Side-chain swaps in a minibinder against a Mesorhizobium DUF3095 family protein

Target, the DUF3095 family protein: MLLALDDAISTAVLAGRGADAEIFGVIDLTSKNEAGIGAITLGRAIQFVANASVLGYDVRGAMVLYGEPGTPSLRVWDCEHLWAQYGGALLQP

Starting binder: MSALDLIFDLLNAAPAAPASVRRIIRRLFDRFITPRGAFGSPPRSRWGRRYLRLRRRRRRRAR

Predicted structure:
């Protein structure tokens, strides 16, 4: 069971779903290298972090960063909540 | 539709897919996964230094 995110954060993420974001801290369980993805939208970053474990990526230490300094980062549980709450709406332009 | 958008759309199908199909989807994503926050100097990205600071803070708190 996932807990709901703060409404202000959820609303800002949905509004900014098309903005640039970057994923850090993804671990390939085979190579154990720390990696990520840049030059993607915030919505796609959330989609990836929420779902990539089914492909064998270790996302437990992952962070999604976006926005201006001071913007809260998103961890795995944040992305799972947002994906459960909004789903494909995060992917719409 | 970009090739990246197409690959990300396959991620939605991955939970229900057979393991062989998930491996194919994984190989497609491996083309876009790059070192970020790995050993050595941080990557030159818009958020790379911020990530490294956040990662260091969390590791100290976990100890």
């Amino acid at each position: 069971m996932l807990l709901a995110l703060d409404d202000a954060i959820s609303t800002a993420v949905l509004a900014g779903r098309g903005a640039d974001a970057e994923i850090f801290g993804v671990i390939d369980l085979t190579s154990k290298n720390e990696a990520g993805i840049g030059a993607i939208t915030l919505g796609r970053a959330i989609q990836f972090v929420a779902n990539a474990s089914v492909l064998g990526y270790d996302v437990r230490g992952a962070m999604v960063l976006y926005g201006e300094p001071g913007t809260p980062s998103l961890r795995v549980w944040d992305c799972e909540h947002l994906w459960a709450q909004y789903g494909g709406a995060l992917l719409q332009p | 539709m970009s090739a990246l958008d197409l690959i990300f759309d396959l991620l939605n199908a991955a939970p229900a897919a057979p393991a062989s199909v998930r491996r194919i989807i994984r190989r497609l994503f491996d083309r876009f996964i790059t070192p970020r926050g790995a050993f050595g100097s941080p990557p030159r990205s818009r958020w790379g230094r911020r990530y490294l600071r956040l990662r260091r803070r969390r590791r100290r708190r976990a100890r």

Every structure and binding outcome here is a computed prediction, with nothing measured.

1. Problem: The starting binder is the first template. How does it fare with R to K at position 26 and I to M at position 33? Solution: This mutant is a better predicted binder and becomes the template. K26, in helix 2, keeps the salt bridge to target D28. In the following loop, M33 retains target A35, I37 and Y57 and adds V26 and G36. Its flexible chain may fit these strands better, though either swap could be responsible.

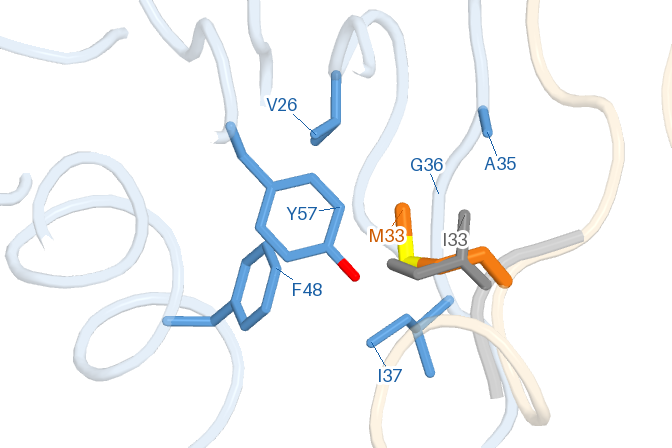
I to M at position 33, old side chain gray and new orange, with target V26, A35, I37 and Y57 in blue. Each close-up shows one of several predicted models, with close polar atoms joined by dashes; a bond that most other predictions lack is treated as absent in the text.

2. Problem: What follows from L to V at position 11, R to V at 36 and Y to W at 51? Solution: The mutant scores far below the template. The shorter V11 loses target F48 and L55, V36 loses the salt bridge to target E22, and W51 drops a hydrogen bond to target E34. Thinner hydrophobic packing from helix 1 is one plausible cause.

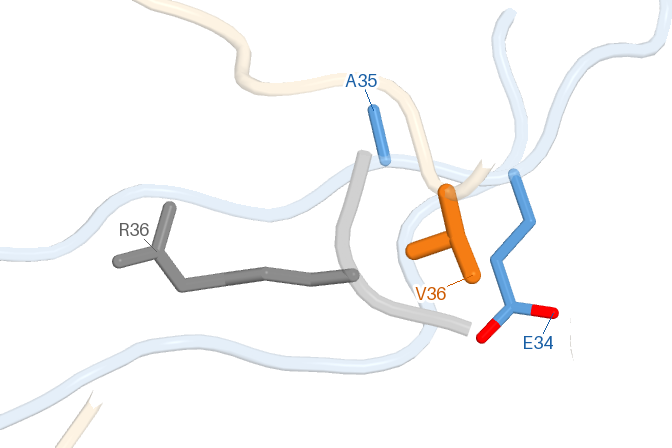
R to V at position 36 near target E34 and A35, with the old binder overlaid on the new pose.

3. Problem: How do I to V at position 25 and W to F at 47 perform? Solution: They give a poorer predicted binder. V25 still touches target L55. F47 covers the same patch as tryptophan but lacks the ring NH that bonds to the target G67 backbone. Either reduction in size might matter.

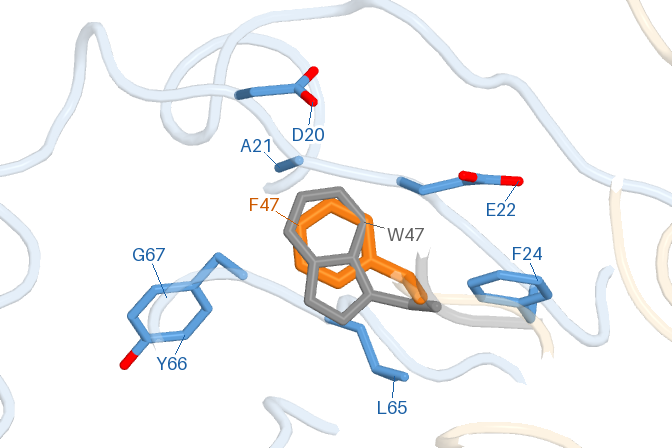
W to F at position 47, beside target E22, F24, L65 and G67.

4. Problem: What if F to L at position 8 accompanies I to V at 25? Solution: The score is about level, and the template stays. L8 gives up target I37 and I40 but keeps R44 and F48, while binder L4 takes over I40, perhaps compensating. V25 remains against target L55.

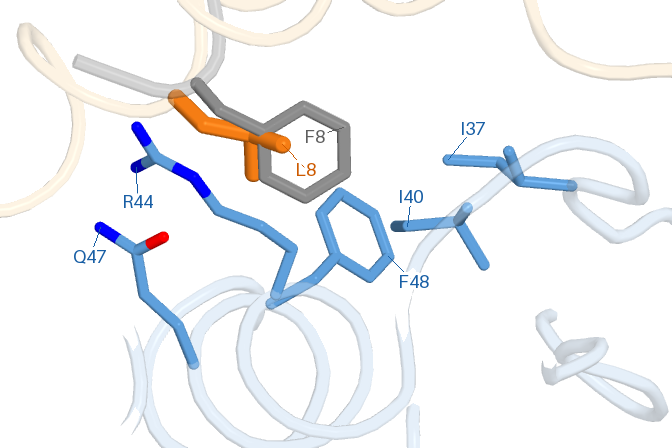
F to L at position 8, among target I37, I40, R44 and F48.

5. Problem: What comes of R to W at position 22, K to I at 26 and L to F at 54? Solution: The mutant is far inferior by the score. It cannot be placed reliably, so its contacts are unknown. The old residues touch target V54, D28 and M63 respectively, and isoleucine cannot replace lysine's salt bridge, which may contribute.

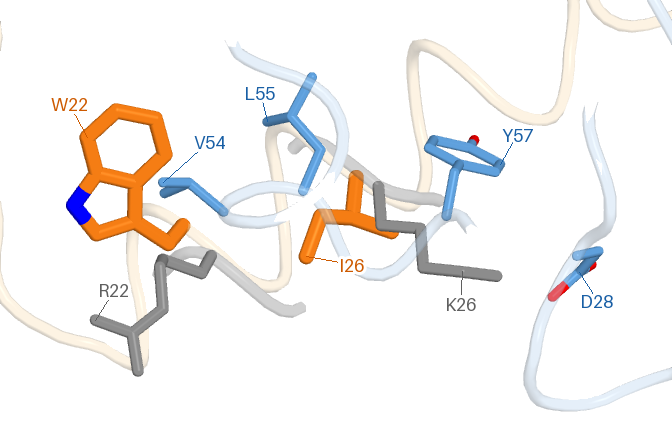
K to I at position 26 and R to W at 22, with target D28, V54, L55 and Y57.

6. Problem: How does the template respond to F to L at position 8, R to T at 36, F to L at 39 and R to Q at 63? Solution: The mutant scores above it, and all four swaps carry forward. T36 trades a salt bridge to target E22 and broad packing for hydrogen bonds to target E34, which plausibly suit its short hydroxyl side chain. L8 lies against target R44, Q47 and F48, while L39 and Q63 make no lasting contact. No swap earns the credit alone.

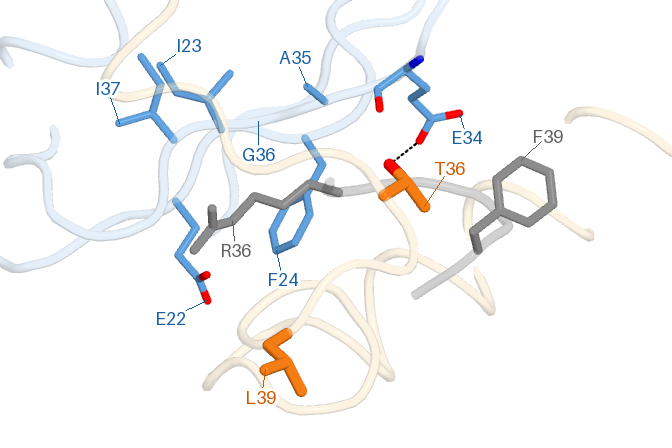
R to T at position 36 and F to L at 39, near target E22, F24, E34 and I37.

7. Problem: What happens with L to S at position 8, K to I at 26, W to I at 47 and Y to T at 51? Solution: The result is a far poorer predicted binder. No dependable binding geometry emerges. The swaps remove the charge facing target D28 and shrink side chains covering target F48, L65 and M63, probably weakening several anchors together.

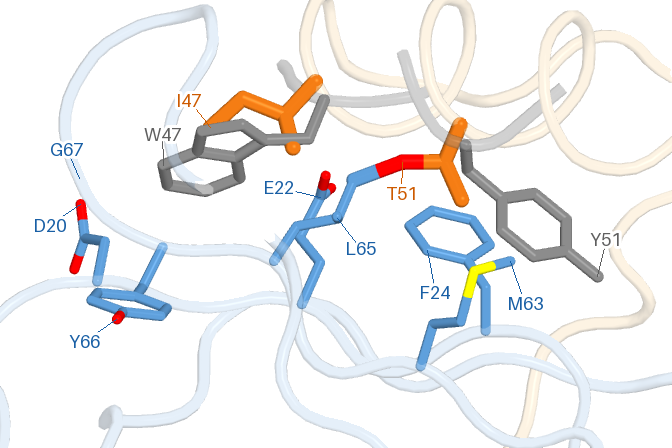
W to I at position 47 and Y to T at 51, with target F24, M63 and L65.

8. Problem: Where do M to I at position 33, T to D at 36, S to I at 45 and W to H at 47 leave the design? Solution: It lands far below the template. The binder shifts, with neither I45 nor H47 holding the region around target E22, and I33 loses target V26. D36 keeps only a backbone bond to target E34, whose like charge may repel it.

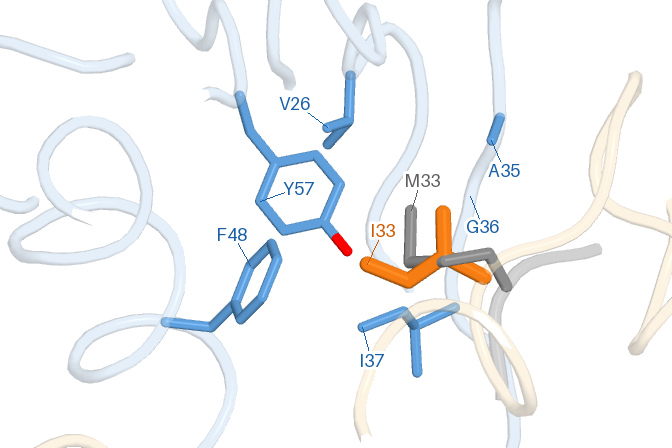
M to I at position 33, near target V26, I37, F48 and Y57.

9. Problem: What is the effect of L to W at position 8 with R to M at 22? Solution: By the score, this mutant is far inferior. W8 reaches target I37 but loses the backbone bond to Q47, and binder L4 leaves target I40. M22 keeps target V54 and adds L55. Tryptophan may be too bulky where leucine and phenylalanine fit.

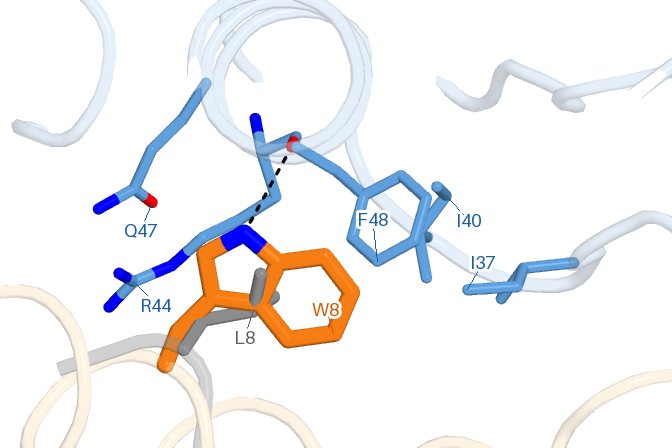
L to W at position 8, among target I37, I40, R44, Q47 and F48.

10. Problem: How do M to I at position 33 and W to Y at 47 compare? Solution: They score far below the template. I33 loses target V26 and G36, and binder K26 and D30 lose backbone bonds to target Y57. Since Y47 retains most contacts, including the bond to target G67, suspicion leans toward the branched isoleucine.

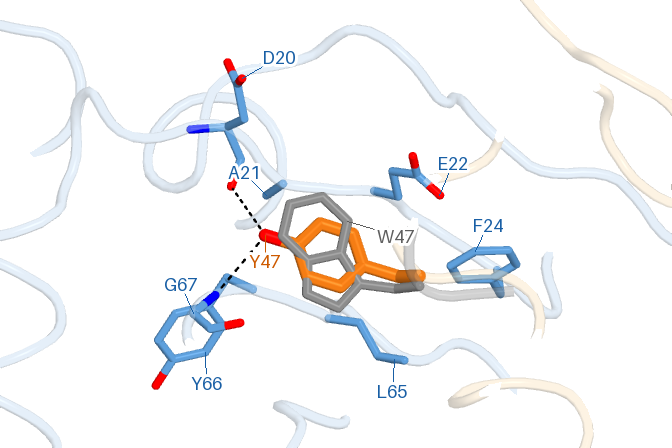
W to Y at position 47, beside target D20, E22, L65 and G67.

11. Problem: What about R to K at position 22, F to Y at 29, T to S at 34 and R to A at 50? Solution: This is a much poorer predicted binder. Its placement is uncertain. Y29 may push a hydroxyl into the greasy patch at target F48 and L55, and alanine cannot reproduce R50's bonds to the target backbone at Y66 and E68.

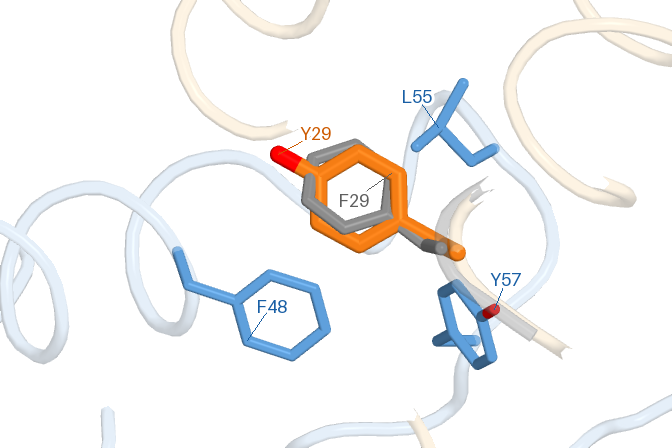
F to Y at position 29, with target F48, L55 and Y57.

12. Problem: What results from F to L at position 29, G to A at 40 and R to E at 57? Solution: The mutant is superior by the score and becomes the template. L29 keeps target F48 and Y57, and binder L39 now reaches target I37. A40 only grazes target F24, and E57 has no stable partner. The contacts leave the gain largely unexplained, though alanine might steady helix 3.

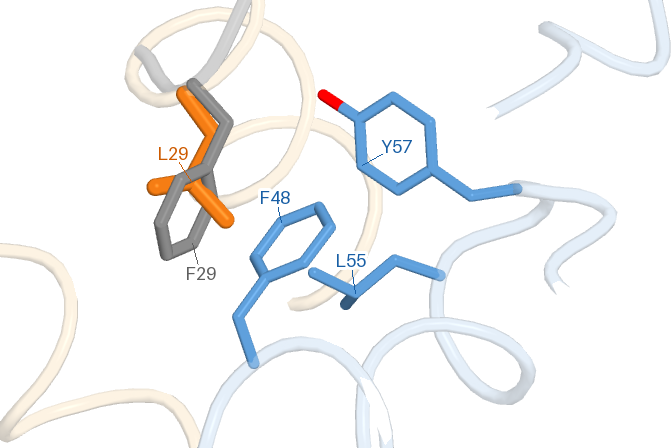
F to L at position 29, with target F48, L55 and Y57.

13. Problem: How does a mutant with I to V at position 25, S to R at 41 and W to F at 47 fare? Solution: It scores below the template. F47 gains target F24 but loses its hydrogen bonds to E22 and G67, while R41 makes no lasting contact. V25 still meets target L55, perhaps less snugly.

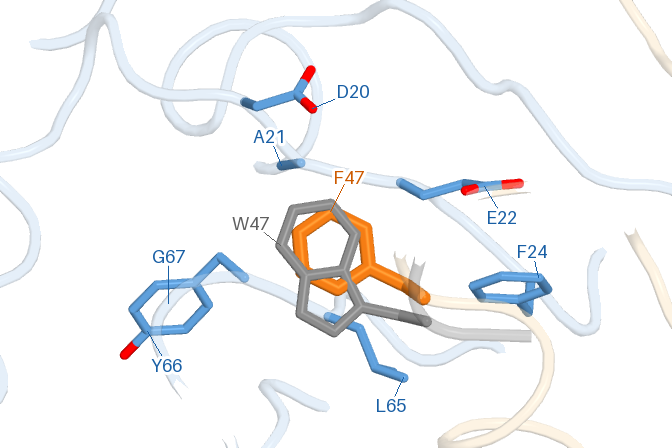
W to F at position 47, near target E22, F24 and G67.

14. Problem: What do T to V at position 34, T to V at 36 and R to E at 44 achieve? Solution: The score hardly changes, so the template stands. Both valines preserve backbone pairing with target G36 and E34, suggesting that this matters more than the threonine hydroxyls. Binder position 44 only brushes target E22 with either charge.

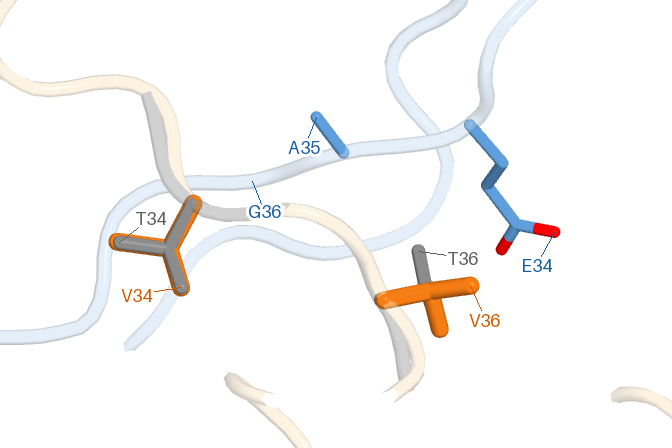
T to V at positions 34 and 36, along target E34, A35 and G36.

15. Problem: What if A to E at position 38 joins W to F at 47? Solution: The mutant roughly ties with the template and is not kept. E38 has no steady partner. F47 loses the bond to target G67 yet still covers A21, E22, L65 and Y66, so aromatic packing may suffice.

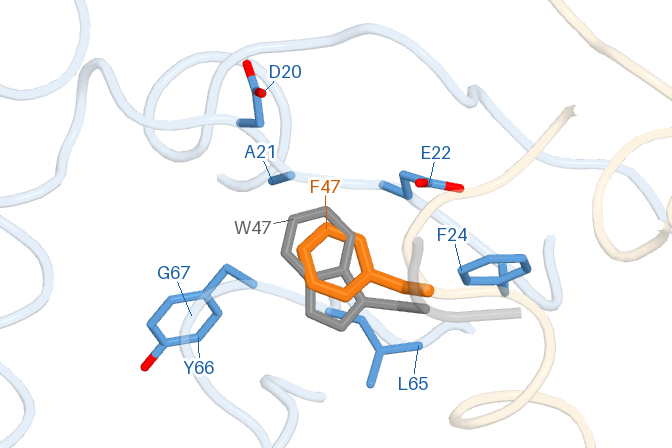
W to F at position 47, against target A21, E22, L65 and Y66.

16. Problem: How does R to E at position 44 combine with W to F at 47? Solution: The pair scores about even, leaving the template unchanged. Binder E44 makes no lasting contact, and F47 lies against target F24, L65 and Y66 without tryptophan's hydrogen bonds. Phenylalanine scores lower only alongside V25, hinting that V25 carries a cost, possibly offset by L8 in mutant 4.

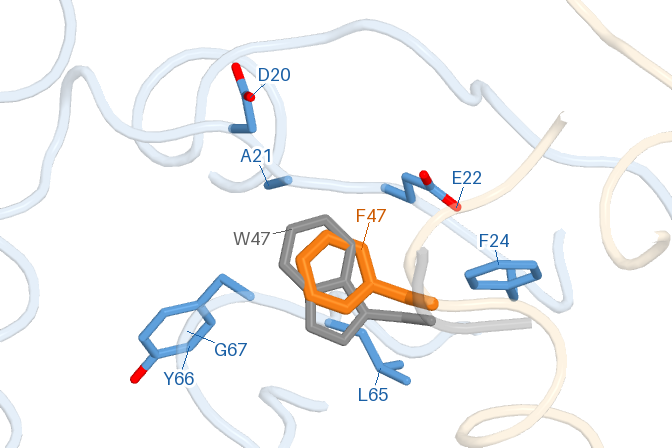
W to F at position 47, with target F24, L65, Y66 and G67.

17. Problem: What follows from L to Y at position 29, D to T at 30, S to A at 45 and R to M at 46? Solution: The mutant is far inferior by the score. No trustworthy complex is predicted. The old D30, S45 and R46 make polar links to target Y57, E22 and E68. Disrupting these, or burying tyrosine's hydroxyl near target F48, could explain the drop.

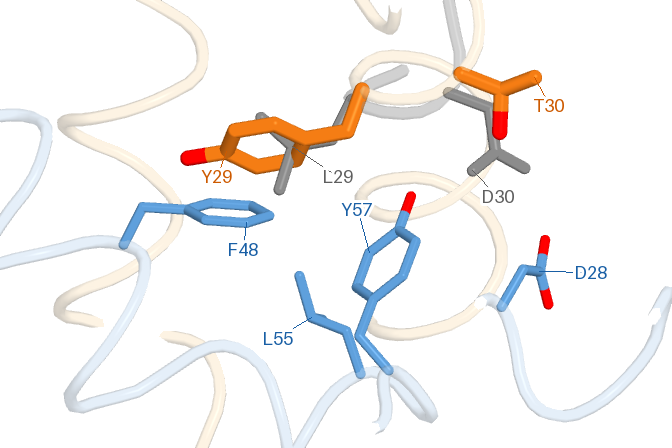
L to Y at position 29 and D to T at 30, near target D28, F48 and Y57.

Mutant 12 is the best overall, a far better predicted binder than the start, with a confidently modelled interface: MSALDLILDLLNAAPAAPASVRRIIKRLLDRFMTPTGALASPPRSRWGRRYLRLRRERRRRAQ

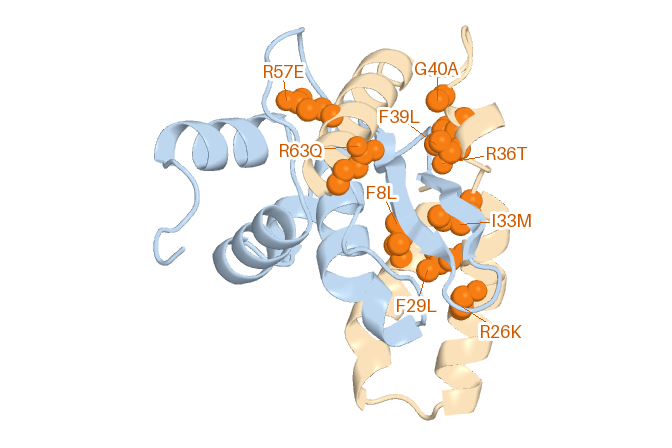
The final complex, target pale blue and binder pale orange, with side chains that differ from the start as orange spheres.

The predictions favor medium-sized hydrophobic side chains against the target helix bearing F48 and L55: leucine at binder positions 8, 11 and 29, and isoleucine at 25. Along the target strands they favor flexible M33 near target V26 and I37, backbone pairing from binder positions 34 and 36, and aromatic rings at 47 and 51 over the target's E22, F24, M63 and L65 surface. Position 47 accepts W or F. Complementary charges complete the interface, with binder D5 and D9 facing target R44, K26 facing target D28, R46 facing target E68, and R55 and R59 facing target E34.

The predictions disfavor tryptophan at binder position 8, tyrosine at 29, isoleucine at 26 or 33, isoleucine or histidine at 47, and possibly valine at 11 or 25. Each appears only alongside other swaps, so these preferences remain inferences.